Researcher: The target is a RelE/StbE family addiction module toxin from Parabacteroides, possibly one domain of it: MEIVWSSFATEGLFSILEYVETDFGSRVSQRVYTDIMGYIETLTKFPNLGIHDDIFSTETLEVRYLLCKQNIIYYLIYKETIYLLSIANSNQSSDRIRKVIADYLRLYK

The starting minibinder is: EFDLDEDEEMRPFVDLLRAVLDSGNRDDMRDMIEAVREALDDDEDFALFFRVFANPDDDDVDEEELRERFRRFLRYAIELLEERLAAQ

Modeller: Every structure and every effect on binding discussed here comes from calculation, not experiment.

Researcher: With the starting design as the reference, what does P12L do to the binder?

Modeller: Predicted affinity falls. In helix 1, proline only grazes the target's Y39, whereas leucine packs against Y39 and K69 and hydrogen-bonds to Y39 through its own backbone. These added contacts don't explain the loss. The reference stays until a candidate beats it.

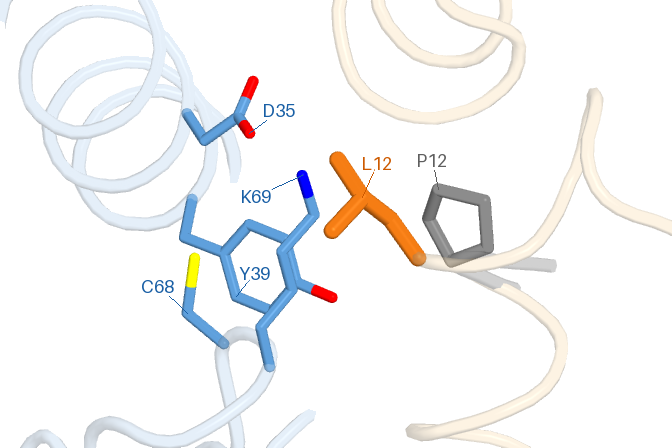
P12L beside target Y39 and K69, with the old side chain gray, the new one orange and target residues blue. Here and below, any dashes link polar atoms that lie close in one sampled model; the description keeps to bonds found in a majority of the models.

Researcher: How does D31R/F53Y fare?

Modeller: The calculation disfavors it. In helix 2, D31 forms a salt bridge with the target's R64, and arginine puts a like charge there instead. In helix 3, tyrosine keeps phenylalanine's packing on target Y39, T42 and L49. Repulsion is a plausible cause, but the swaps aren't separated.

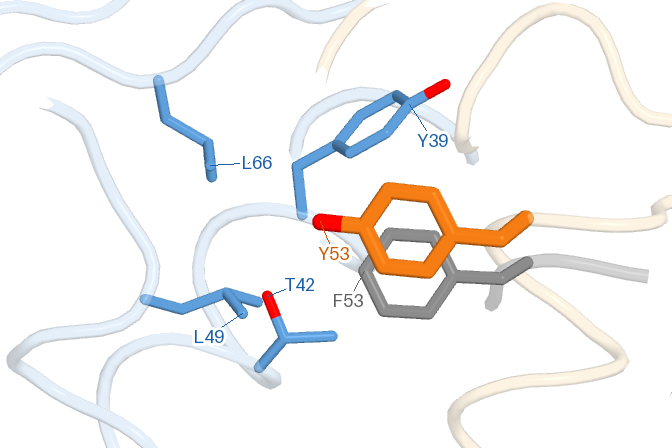
F53Y with target Y39, T42, L49 and L66.

Researcher: What about A35G, in helix 2?

Modeller: Predicted affinity drops sharply. Alanine's methyl group rests on the target's F46, which glycine hardly reaches. Binder F49 gains contact with target L49, but the lost packing, and perhaps glycine's tendency to loosen a helix, seem to matter more.

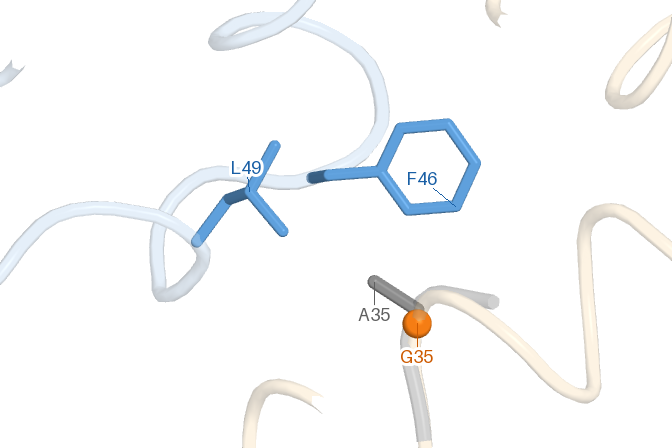
A35G with target F46 and L49.

Researcher: And A19V/F53Y?

Modeller: It is strongly disfavored. Valine in helix 1 packs on the target's I51, which alanine only brushes, while tyrosine loses contact with target T42. Other contacts appear, including a salt bridge from binder D57 to target R31, so the contacts don't readily explain so large a loss.

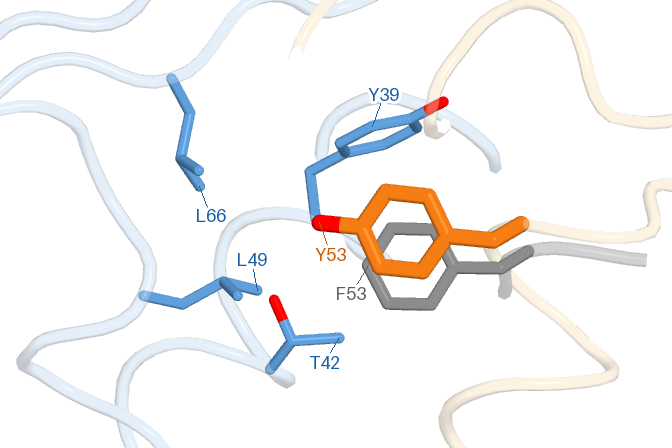
F53Y near target Y39, T42, L49 and L66.

Researcher: What comes of D28E/F49M?

Modeller: A large fall in predicted affinity. D28, in helix 2, packs on target I51 and H52, hydrogen-bonds to H52's backbone and side chain, and pairs with R64. The longer glutamate keeps only the I51 packing and the backbone bond. Methionine in helix 3 still meets target F46, so I suspect position 28, without excluding 49.

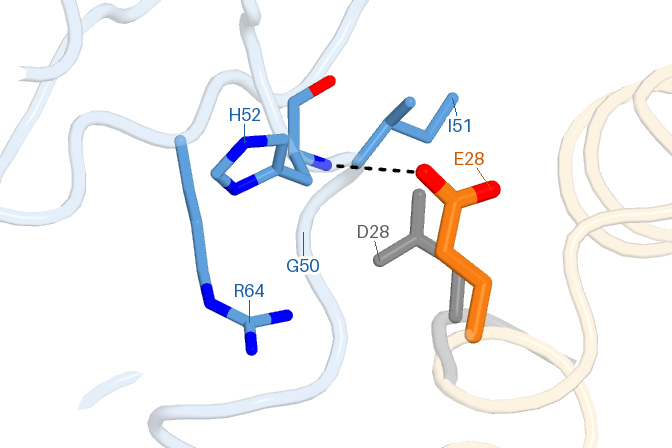
D28E with target I51, H52 and R64.

Researcher: How does L16W compare?

Modeller: The calculation disfavors it. Leucine in helix 1 lies against the target's L49 and L66. Tryptophan keeps L49 and hydrogen-bonds to its backbone but gives up L66, and binder F53 loses target T42. The bulky ring may fit this hydrophobic patch less well.

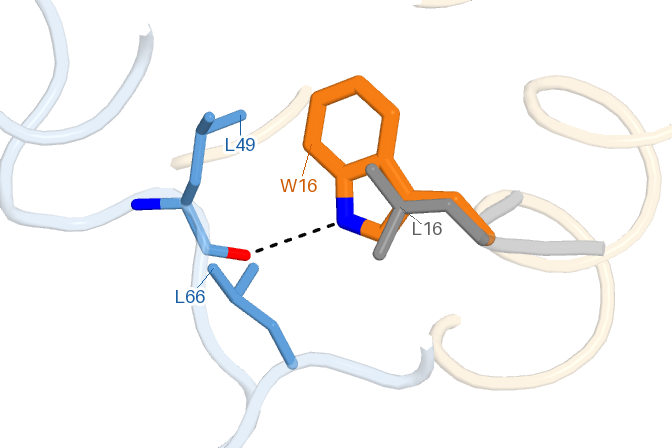
L16W with target L49 and L66.

Researcher: And L16Y at the same position?

Modeller: Predicted affinity falls here too. Tyrosine keeps both of leucine's partners, adds target I51, and hydrogen-bonds to the backbone of L49 and G50. The contacts don't account for the result, though burying a polar group may carry a cost.

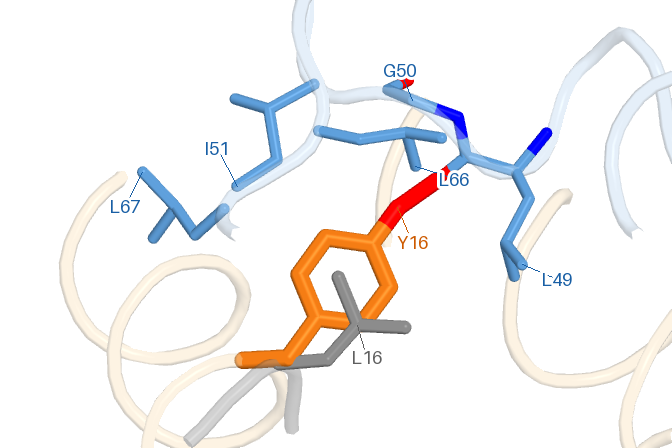
L16Y with target L49, G50, I51 and L66.

Researcher: What happens with A39F/R51K?

Modeller: It is heavily disfavored. In the reference, A39 in helix 2 skims the target's F46, and R51 in helix 3 forms a salt bridge with target E41. The candidate has no reliably predicted placement, so I can't describe new contacts or blame either swap.

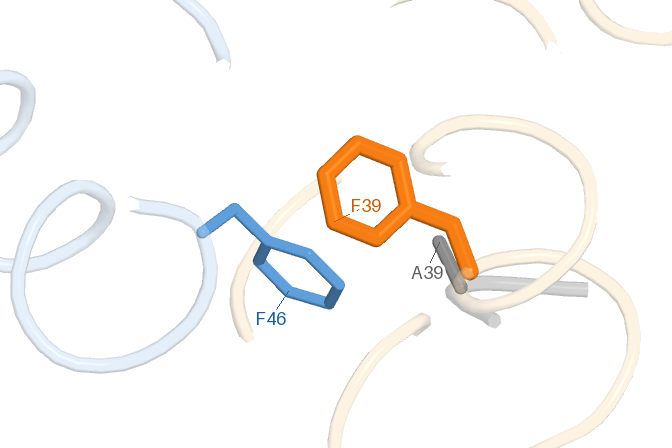
A39F with target F46.

Researcher: What does D28V do?

Modeller: Predicted affinity falls steeply. Valine sits at the fringe of target G50 and H52, with none of aspartate's hydrogen bonds or its salt bridge to R64. This lone swap suggests that the polar network matters greatly.

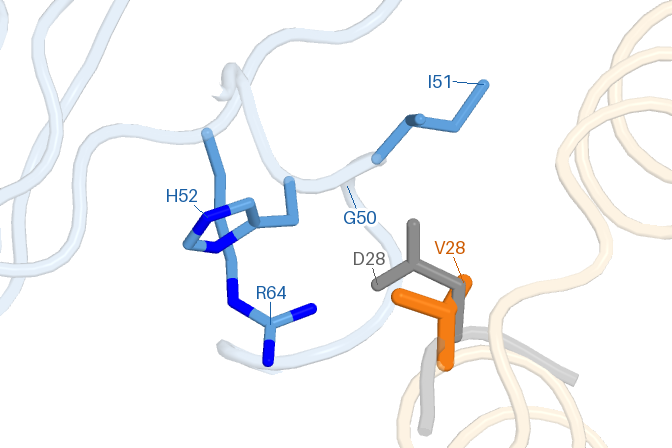
D28V with target G50, I51, H52 and R64.

Researcher: How about D31N?

Modeller: Predicted affinity rises, and this becomes the reference. Asparagine gives up the salt bridge to target R64, keeps the packing on N48, and gains a hydrogen bond to N48's backbone. A neutral amide may suit this spot because it can donate a hydrogen bond, while binder D28 already pairs with R64.

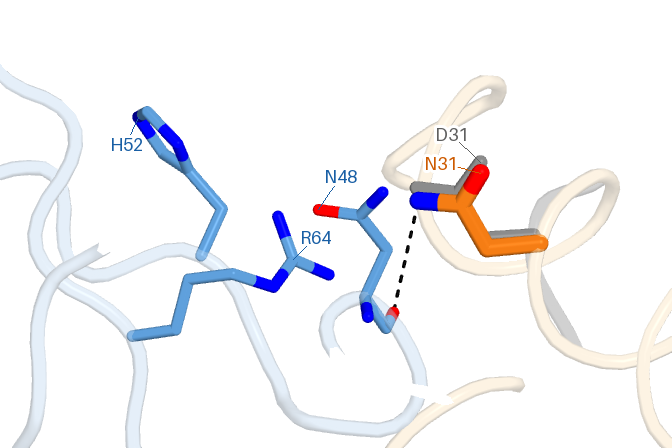
D31N with target N48, H52 and R64.

Researcher: On that background, what about L16H/S23R?

Modeller: The calculation disfavors the pair. Histidine hydrogen-bonds to the backbone of target L49 and trades packing on L49 for I51, keeping L66. Also in helix 1, arginine replaces a serine that scarcely meets target I51; it packs there, bonds to H52's backbone and pairs with D54. These gains leave the loss unexplained.

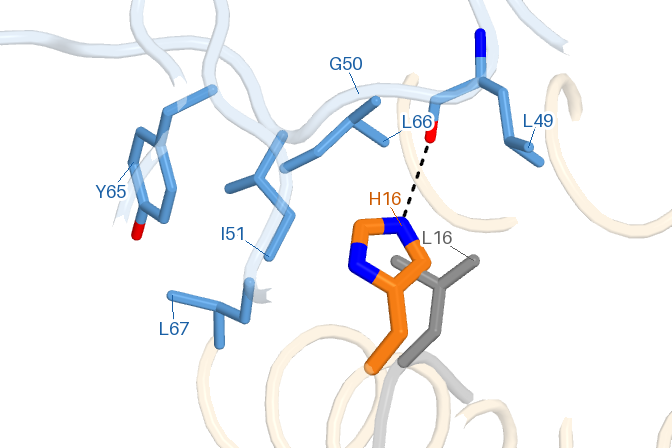
L16H with target L49, I51 and L66.

Researcher: And N31R?

Modeller: It brings a large drop in predicted affinity. Arginine finds a salt bridge with target E62, but loses the bond to N48's backbone and puts positive charge beside R64. Binder D28 also slips off target I51. Repulsion would fit both candidates that carry arginine here.

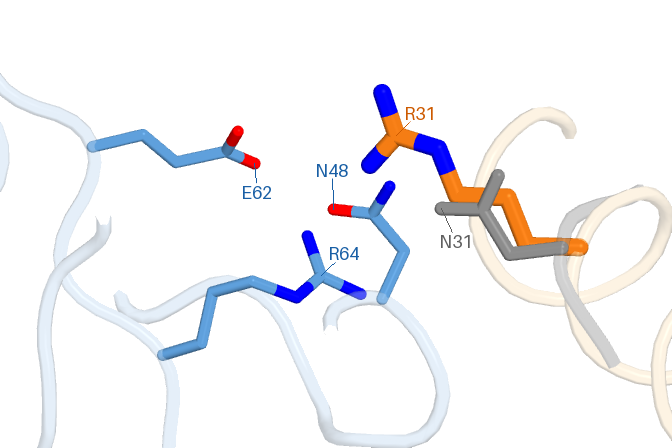
N31R with target N48, E62 and R64.

Researcher: Where does E38R/D45N come out?

Modeller: About level in the calculation, so the reference stays. Arginine in helix 2 adds a hydrogen bond to the backbone of target K45, while asparagine in helix 3 loses aspartate's salt bridge with K45. Both positions still pack on target F46. The effects may cancel, or both may be small.

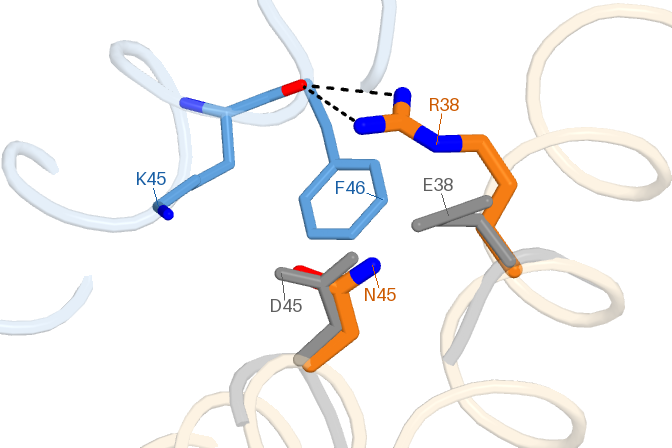
E38R/D45N with target K45 and F46.

Researcher: What about E38D alone?

Modeller: Predicted affinity is essentially unchanged, and the swap isn't kept. Aspartate packs on the target's F46 as glutamate does, which suggests some latitude in side-chain length.

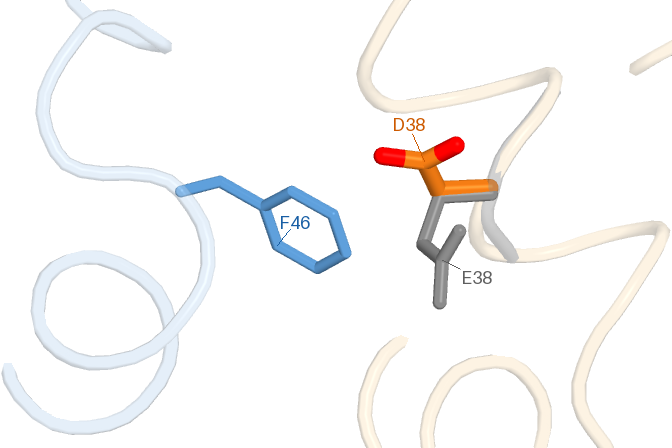
E38D with target F46.

Researcher: And L16H by itself?

Modeller: The calculation disfavors it. Histidine packs on target L49 and I51 and bonds to L49's backbone, but leaves L66. As with tryptophan and tyrosine, a ring offering a hydrogen bond seems a poor substitute for leucine.

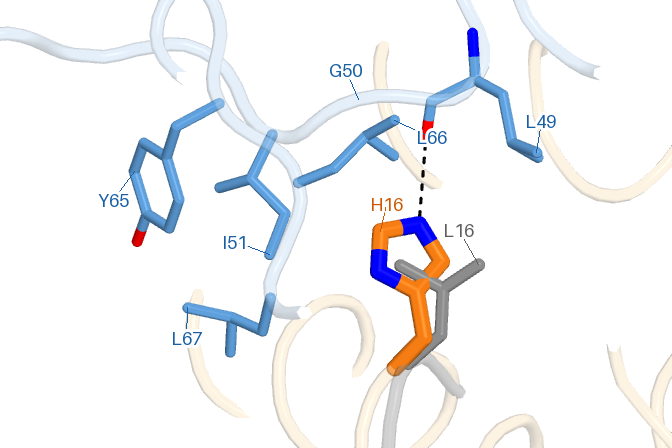
L16H near target L49, I51 and L66.

Researcher: How does S23V/D45Y do?

Modeller: Predicted affinity falls a long way. Valine packs on target I51 more fully than serine. Tyrosine lies against target K45 and F46 but forfeits the salt bridge, and binder V52 loses target T42. The larger ring might displace helix 3, though neither swap is isolated.

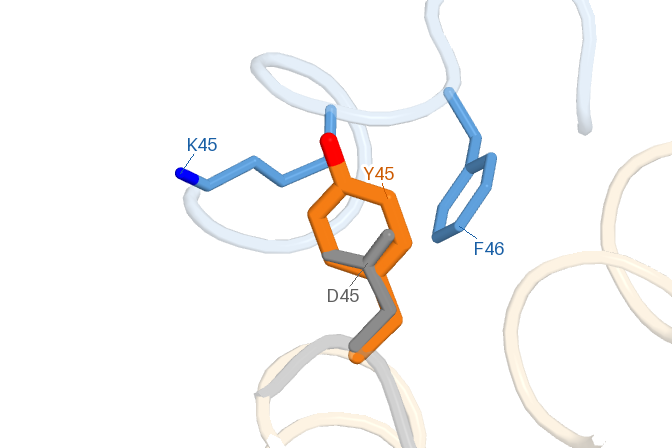
D45Y with target K45 and F46.

Researcher: What is the effect of L16A?

Modeller: Predicted affinity goes down. Alanine makes no lasting contact where leucine reaches target L49 and L66, and binder F53 loses target T42. The patch appears to need more hydrophobic bulk than a methyl group.

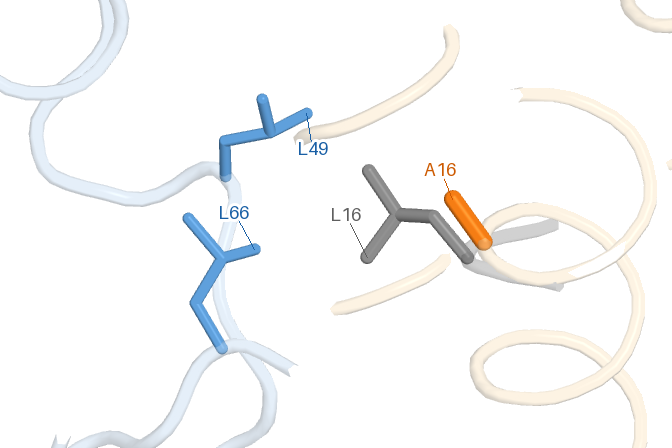
L16A with target L49 and L66.

Researcher: And D45E/F53Y?

Modeller: This candidate is disfavored. Glutamate keeps the charge and the packing on target F46, yet misses the salt bridge with K45, while tyrosine loses target T42. Every candidate containing F53Y fares worse, but always with a second swap, so its own effect is uncertain.

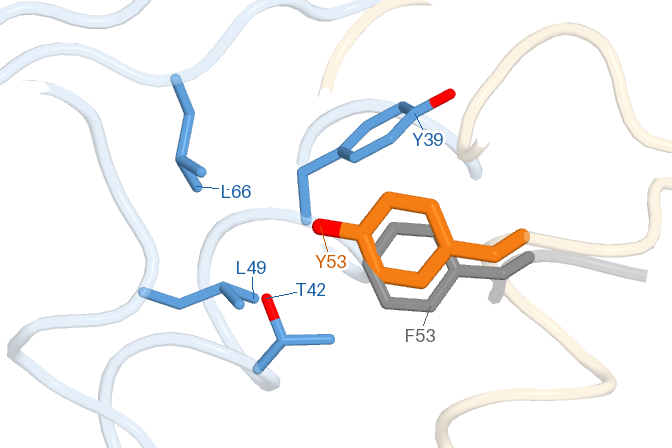
F53Y beside target Y39, T42 and L49.

Researcher: What about D15Q/E38Q?

Modeller: The calculation favors it, and it becomes the reference. D15 in helix 1 has no stable contact, whereas glutamine packs on target L67 and K69 and hydrogen-bonds to K69's backbone. Q38 keeps target F46 and bonds to K45's backbone. Binder L16, A39 and F49 gain packing on target I51, F46 and L49 respectively, though N31 loses its bond to N48. The amides plausibly suit these backbone sites, but neither can take sole credit.

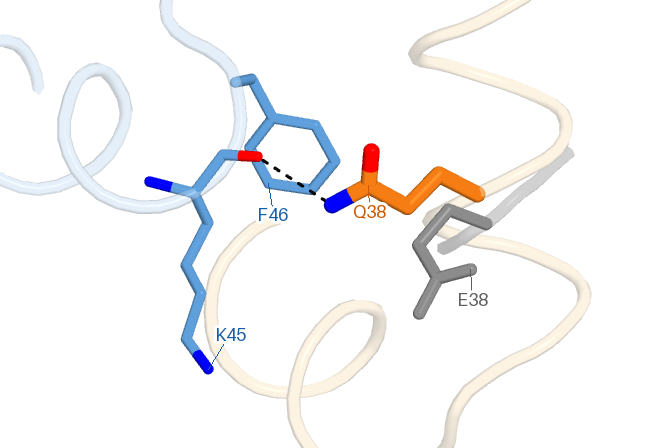
E38Q with target K45 and F46.

Researcher: Which design is best overall?

Modeller: The one carrying D15Q/D31N/E38Q, which is favored over the start and has a confidently predicted interface: EFDLDEDEEMRPFVQLLRAVLDSGNRDDMRNMIEAVRQALDDDEDFALFFRVFANPDDDDVDEEELRERFRRFLRYAIELLEERLAAQ

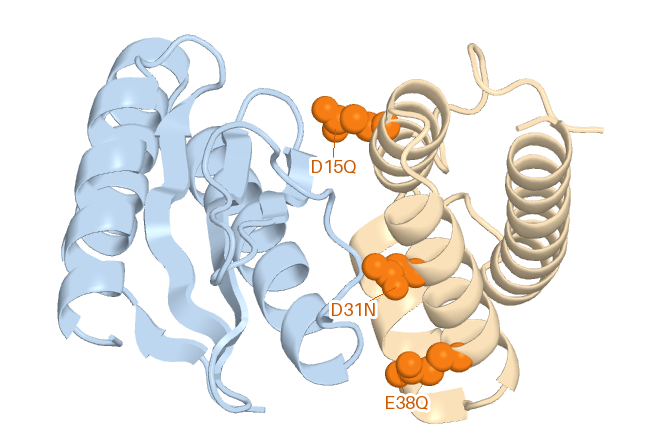
The final complex, with the target pale blue, the binder pale orange and the changed side chains as orange spheres.

Researcher: So what does this target want from a binder?

Modeller: The predictions favor close hydrophobic packing with well-placed polar groups around it. Binder L16 covers target L49, I51 and L66, and leucine beats alanine and every ring tried there. V20 meets target I51, while A35, A39 and F49 gather around target F46. In helix 3, L48, V52 and F53 lie along the target helix bearing Y39 and T42, and D45 and R51 pair with target K45 and E41. Of these, only positions 16 and 35 are tested singly.

Among the polar positions, the predictions favor aspartate at 28, facing target H52 and R64, and neutral amides at 31 and, as a pair, at 15 and 38. They argue against glycine at 35, valine at 28 and arginine at 31, and more tentatively against tyrosine at 53. Extra contacts alone are a poor guide, since several candidates gain them while predicted affinity falls.